Replacements in a minibinder against a Nocardia acetyltransferase

The target was an acetyltransferase protein from Nocardia: MTEIVLRYAAEEDLPELWAMLRQSASSLGAESEFTVSMRGLREGLFGQTPELSVLVAARVYEVCGMATFYPVYSTWHGRRGIHLEDLYVLPAYRRIGVGSMLVGGLAQVALDRAYTHVRWTVRGRSTGAIDFSGSLGARYVGNTDHYDLSGAELLDAAAETRPPEESR

The starting binder was: PTEEEIKKNAEKDFSEGVERLKKSPIKTQILVVSVPEPYTPKEFRLYIEFLLEIRKKQGLEKYKIFIMPKSEYGK

The two are predicted to dock like this:
């Protein structure tokens, strides 16, 4: 039986990664919001200008879990870190430490880059995700409301008709 | 590459990973192994098997293996 090891995702992993992201969305009741195509995911992960990085915990090419992430920079604190976007472990591999292994991998990436933290949000106040976060020693740092400017409103905002009205 | 070349690469990469771990001011239980090129699936399975065999021979099983592309290491 091949041991589970940490590694970066490869293009060969794409079908499994896509399926895990869909399953992750489904587990949050958000499957209808999961509209990324295989082609779109390939471009985002492995295209000319990758936007997202992925670690996997895998037996060679049998992916057991994955963590998608990107670097962040806090201008207020002058600190670099890693934002963990998605963490998903296949049900068959839960409660054997795969989630902790993946976060440990992100911590190693952060340390190698002289970054100071790994940060994530918990959607829907999941008690499982909260308990997992606590078990790693992660600290709750507060609420943040998220806004989205998209579609026609994004186009309107890009228009150069906004007057300079108030102090900058 | 041949099986013997893959074995030599695994030995070299593992040894470099151990040296990096020894020199690191932060001691973790993750042994990072930097690989310069992607292998085919068959070659990569063999590479991993050699890494695990080497780890066992050196009594380092407490360390988890993290295979990182060379391009990502030290970024």
């Amino acid at each position: 039986m091949t041991e589970i090891v940490l590694r970066y995702a490869a293009e060969e992993d794409l079908p499994e990664l896509w399926a895990m992201l869909r399953q992750s969305a489904s587990s949050l009741g958000a499957e209808s919001e999961f509209t990324v195509s295989m082609r779109g995911l390939r471009e985002g992960l492995f295209g000319q200008t990758p936007e997202l990085s992925v670690l996997v915990a895998a037996r060679v090419y049998e992916v057991c879990g994955m963590a998608t992430f990107y670097p962040v920079y806090s201008t207020w604190h002058g600190r670099r870190g890693i934002h963990l976007e998605d963490l998903y472990v296949l049900p068959a591999y839960r409660r054997i430490g795969v989630g902790s292994m993946l976060v440990g991998g992100l911590a190693q990436v952060a340390l190698d880059r002289a970054y100071t933290h790994v940060r994530w949000t918990v959607r829907g106040r999941s008690t499982g995700a909260i308990d997992f976060s606590g078990s790693l020693g992660a600290r709750y740092v507060g609420n943040t409301d998220h806004y989205d400017l998209s579609g026609a409103e994004l186009l309107d905002a890009a228009a150069e008709t906004r007057p300079p009205e108030e102090s900058r | 590459p041949t099986e013997e070349e893959i074995k030599k690469n695994a030995e070299k990469d593992f040894s470099e990973g151990v040296e990096r771990l020894k020199k690191s001011p932060i001691k973790t239980q993750i042994l990072v192994v930097s690989v310069p090129e992607p292998y085919t699936p068959k070659e990569f399975r063999l590479y991993i098997e050699f890494l695990l065999e080497i780890r066992k021979k050196q009594g380092l099983e407490k360390y988890k293996i993290f295979i990182m592309p060379k391009s990502e290491y030290g970024k």

All structures and binding effects described here were computed, and none was measured.

The first trial, E72D in a binder loop, lowered predicted affinity. E72 had rested against the target's Y8 and formed a salt bridge with its R113. Aspartate kept the charge, but it only grazed Y8 and made no bridge, probably because it is one methylene shorter.

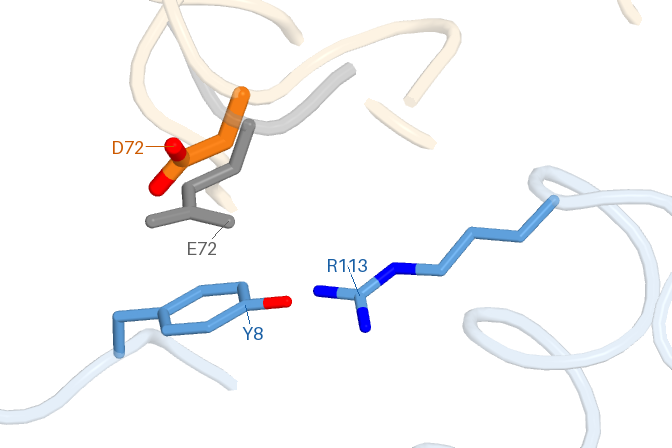
E72D beside target Y8 and R113, with the old side chain gray, the new one orange and target residues blue. Dashes in these pictures mark polar contacts in a single prediction; only those that persist from model to model count as bonds in the text.

P69A, in the binder's second strand, gave a poorer predicted binder than the starting design. The proline ring had lain against target Y8, whereas alanine made no lasting contact. The bridge from binder E72 to target R113 also disappeared, suggesting that proline helped position the following loop.

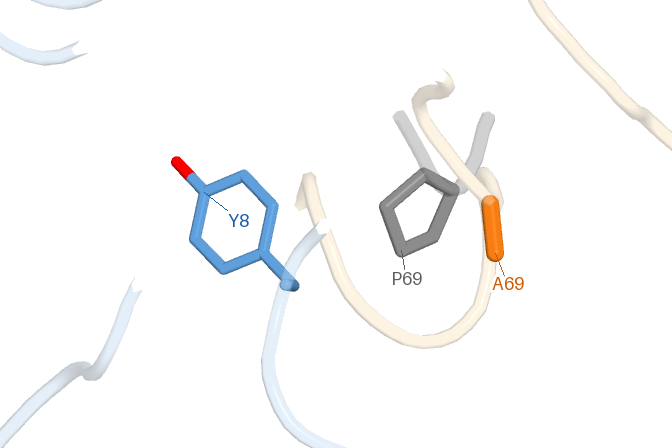
P69A beside target Y8.

Trial 3 combined V32M, L52V, E72K and Y73L and was less likely to bind, by the model. Binder M32 reached target D112, while V52 and L73 kept their predecessors' contacts. K72 still touched target Y8 but could not pair with the target's positively charged R113. That charge reversal was a plausible cause, though it was not tested alone.

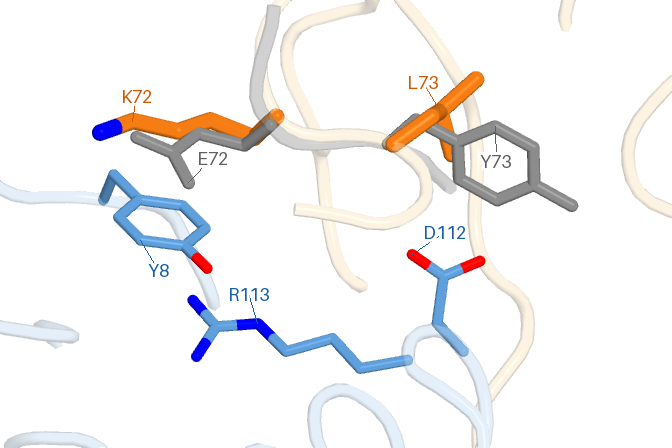
E72K and Y73L near target Y8, D112 and R113.

With R45L, F66N, M68R and E72F together, predicted affinity was far lower. The binder could no longer be placed reliably, so there were no new contacts to read. Its F66 had occupied a pocket between the target's strand residues L6, R7, Y8 and L55 and helix residues G105, Q108 and V109. Polar asparagine probably suited that largely hydrophobic site badly, but the other replacements may have contributed.

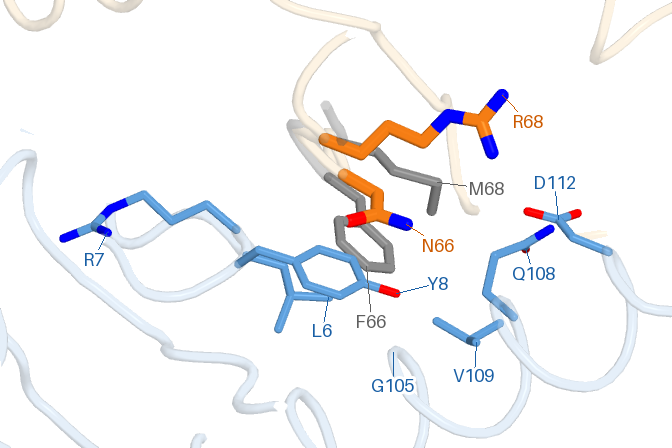
F66N and M68R laid onto the earlier pose, near target L6, Y8, Q108 and D112.

F66W alone was expected to be a much weaker binder. It too left no dependable bound arrangement. Since tryptophan retained the aromatic character of phenylalanine, the likeliest explanation was that its larger ring system did not fit the pocket.

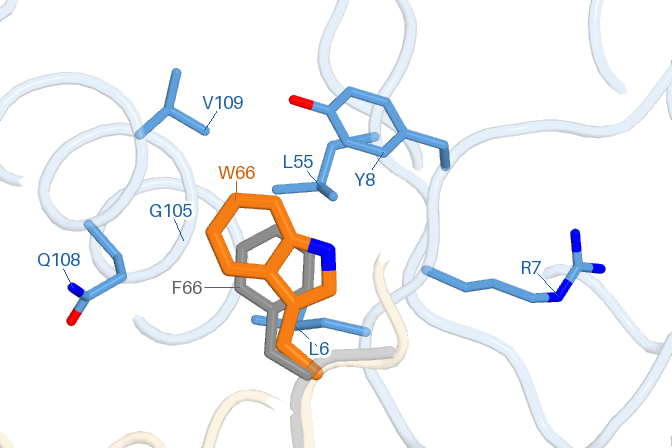
F66W among target L6, Y8, L55, G105, Q108 and V109.

K64T, in the second strand, was predicted to boost binding. Lysine had only brushed target M101, while threonine packed against both M101 and the target's L6. A short, beta-branched side chain suits a strand, which may have helped. Elsewhere, binder R45 gained a salt bridge to target E12, contact with target Y61 passed from binder P41 and F44 to R45, and binder T28 lost its hydrogen bond to target Q108. This design became the running best.

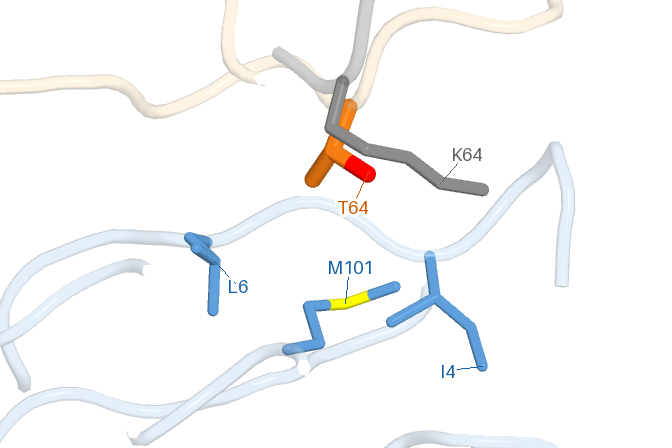
K64T beside target I4, L6 and M101.

On that background, F66V, E72F, Y73N and K75G made a far poorer predicted binder. Of the target's pocket residues, valine reached only L6. Binder F72 touched target Y8 and R113 without a salt bridge, and N73 and G75 gave up contacts with target D112 and R113, respectively. An underfilled pocket and a loosened binder tail could both have mattered.

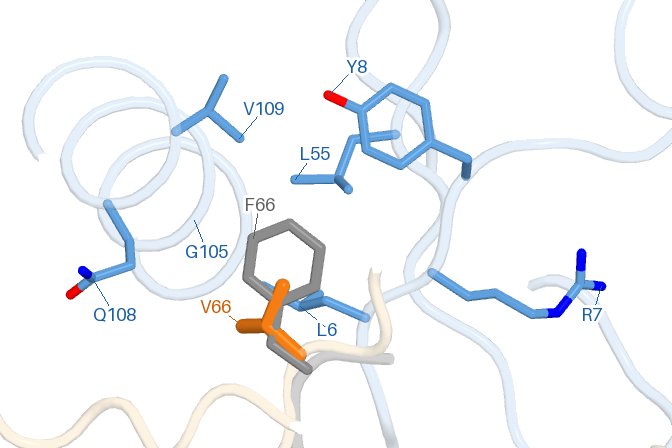
F66V among target L6, Y8, L55, Q108 and V109.

T28S, in a binder loop, left predicted affinity about the same. Serine hydrogen-bonded to target Q108, which threonine had scarcely touched in the running best. That bond apparently added little, and the replacement was not kept.

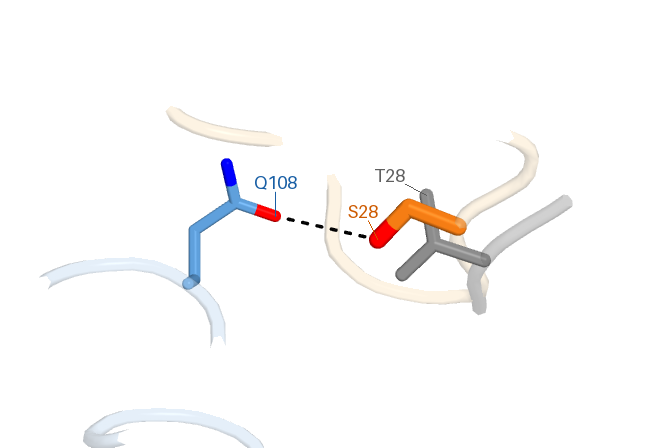
T28S beside target Q108.

Trial 9 brought E49Y, E61S, I65P and E72I, which together were predicted to diminish binding. Binder position 49 lost its hydrogen bond to target Y61, position 61 a faint contact with target T2, and position 72 its bridge to target R113. P65 kept both the packing against target V5 and the backbone hydrogen bond with target L6. Proline usually sits awkwardly in a strand, but its effect could not be separated from the polar losses.

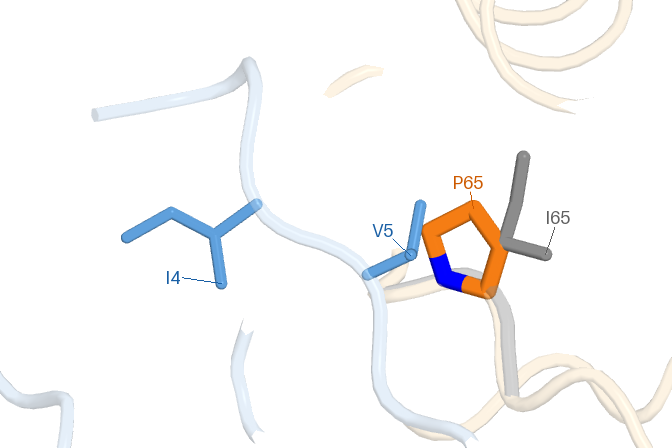
I65P beside target I4 and V5.

Trial 10 brought T28S, E49K, I65L and F66L, and predicted affinity was higher. Binder L66 touched less of the pocket than phenylalanine had, meeting target L6, L55 and Q108. L65 preserved the contacts of isoleucine, while binder I67 gained packing against target V5 and a backbone hydrogen bond with target Y8. S28 bonded to target Q108, and K49 stayed against target V60 but lost the bond to its Y61. The bridge from binder R45 to target E12 also went. The leucines may have let the strands pair more closely, although no single replacement could be credited. All four joined K64T in the new running best.

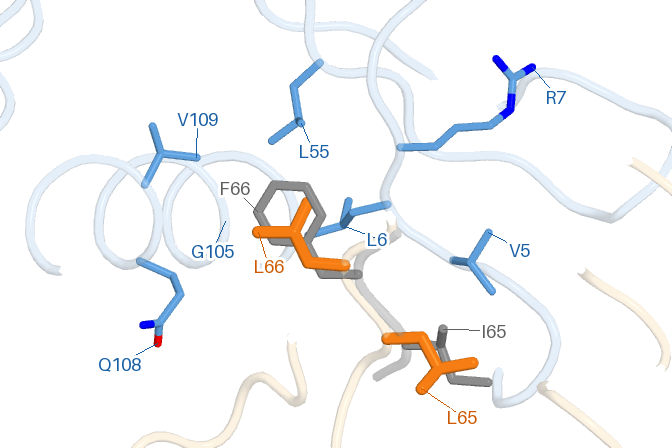
F66L and I65L near target V5, L6, L55 and Q108.

Next, R45K, L52V, L66M and M68L gave a design less likely to bind, by the model. Binder K45 and L68 kept the earlier contacts, but the shorter V52 no longer reached target V5, and binder I67 lost its backbone bond with target Y8. Methionine added contacts with target G105 and V109, so touching more of the pocket did not guarantee a better prediction.

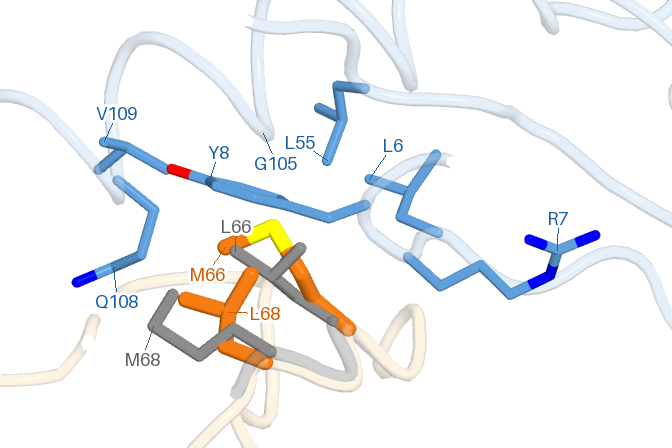
L66M and M68L near target L6, Y8, G105 and V109.

The combination of S28T, K49L, R55Q and L66F was expected to be a weaker binder. T28 and L49 held the existing contacts, and phenylalanine again spanned the pocket. On the binder's second helix, however, Q55 lost arginine's hydrogen bond to the backbone of target T2, and L52 left target V5. The bond between binder I67 and target Y8 went as well. Poorer anchoring of that helix was one possible explanation.

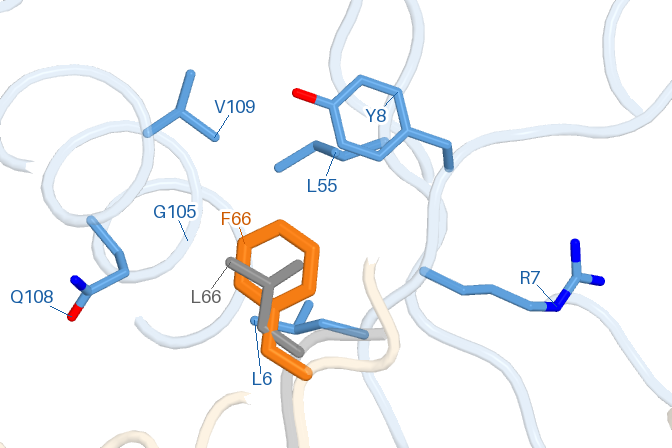
L66F among target L6, R7, Y8, L55, G105, Q108 and V109.

L65I alone made no appreciable difference to predicted binding. Both isomers packed against target V5 and paired through the backbone with target L6. Binder I67 lost its contact with target V5 and its bond with target Y8, which argued that neither was essential. The running best kept leucine.

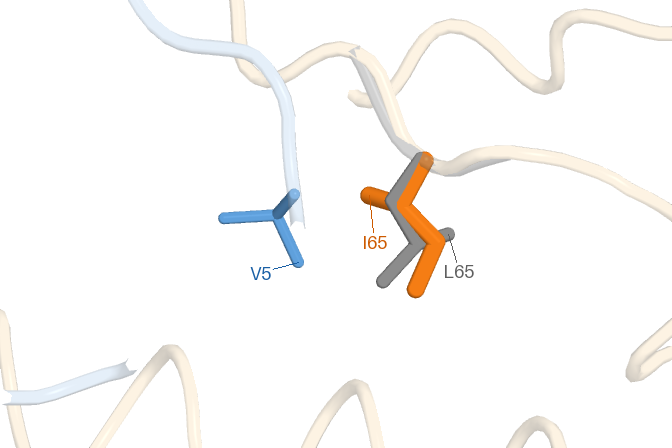
L65I beside target V5.

With S15D, K49E, L66F and K70A, the design was about as likely to bind as the running best, by the model. Binder positions 15 and 70 had no stable target contact before or after. E49 recovered the hydrogen bond to target Y61 and F66 its broad pocket contacts, while binder I67 lost its bond with target Y8. Phenylalanine thus still seemed acceptable, but none of these replacements was carried forward.

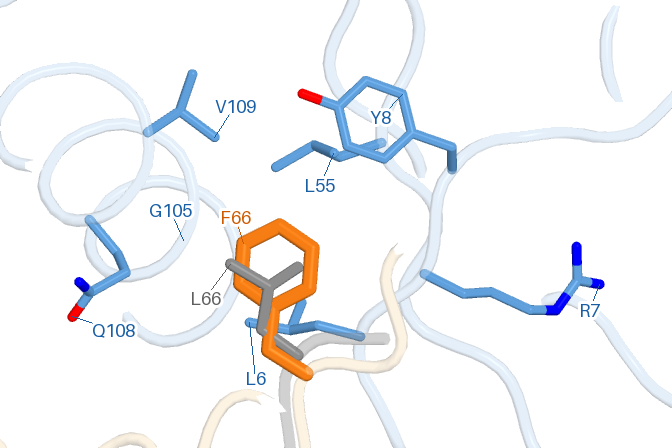
L66F with target L6, Y8, L55, Q108 and V109 around it.

Trial 15 introduced I30L, V32N, I48E and T64F, which were predicted to diminish binding greatly. No trustworthy complex emerged. Previously, binder I30 and V32 in the first strand had covered the target helix around Q108, I48 had met target V5, and T64 had met target L6 and M101. Putting polar or charged groups at hydrophobic contacts, or crowding position 64 with a ring, could each have been responsible.

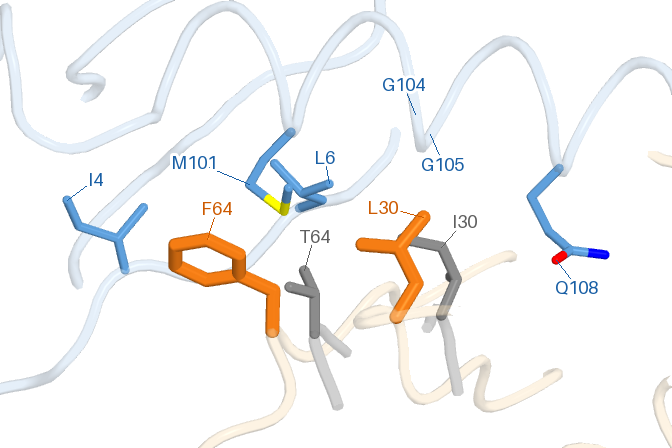
I30L and T64F near target L6, M101, G104 and Q108.

S28T, T64K, L65I and L66F together yielded a far poorer predicted binder. They restored the starting sequence apart from K49. Binder K64 touched target M101 but not L6, T28 lost the bond to target Q108, and I65 and F66 resumed their original contacts. Binder K49 left target V60, and binder L52 and I67 left target V5. Given trial 6, losing T64 probably contributed, though this trial did not isolate it.

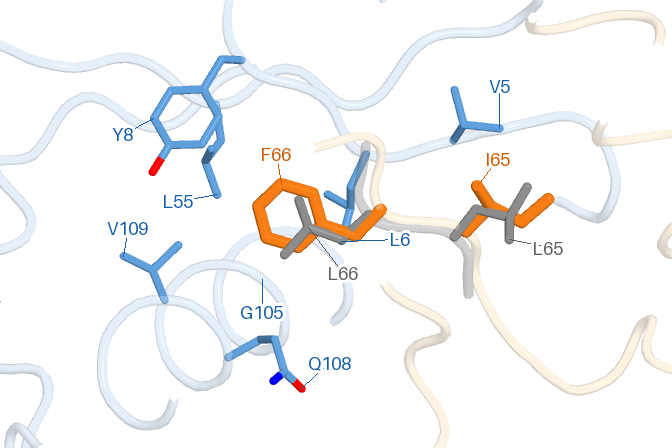
L66F and L65I near target V5, L6, Y8 and Q108.

G17A, in the binder's first helix, left predicted affinity essentially unchanged. Neither residue made a persistent target contact, although binder I30 lost its contact with target G104. Alanine generally favors a helix more than glycine does, but no benefit showed here, and it was not retained.

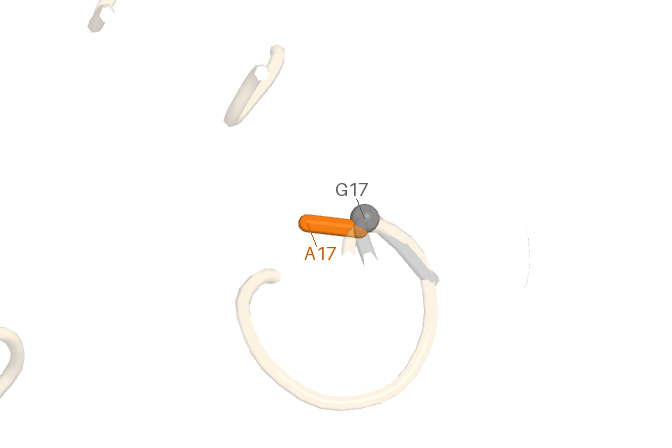
G17A, with no target residue near enough to be drawn.

The best design overall came from trial 10 and carried T28S, E49K, K64T, I65L and F66L. It was a far better predicted binder than the start, with a confidently modelled interface.

Its sequence was: PTEEEIKKNAEKDFSEGVERLKKSPIKSQILVVSVPEPYTPKEFRLYIKFLLEIRKKQGLEKYTLLIMPKSEYGK

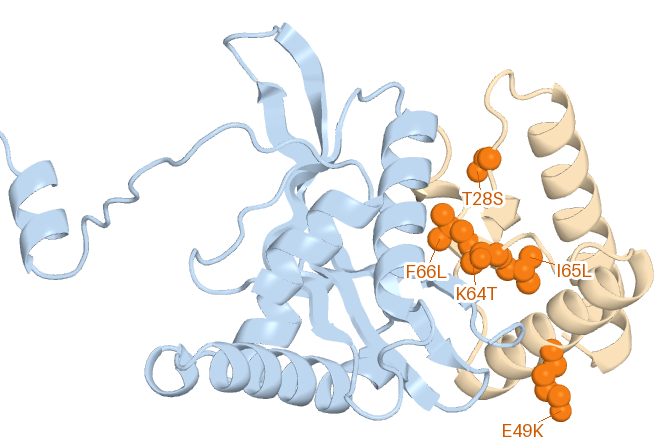
The final complex, with the target pale blue, the binder pale orange and side chains that differ from the start as orange spheres.

Taken together, the predictions favored a binder whose second strand paired with the target's strand around L6, through the backbone of binder positions 65 and 67. Along that binder strand they preferred threonine to lysine at 64, accepted leucine or isoleucine at 65, and preferred proline to alanine at 69. Position 66 was best served by leucine or phenylalanine. Tryptophan was strongly disfavored there, while asparagine, valine and methionine appeared only in combinations with lower predicted affinity. At binder position 72 they favored glutamate, long enough and suitably charged to pair with target R113.

Around this core, the favored designs kept hydrophobic binder residues I30 and V32 against the target helix, I48 and L52 against target V5, and R55 near the target's N terminus, although the evidence for these came only from combined replacements. The changes to avoid, as far as the predictions went, were overfilling the pocket at binder position 66, shortening or removing the acid at 72, and probably making the hydrophobic contacts smaller or polar.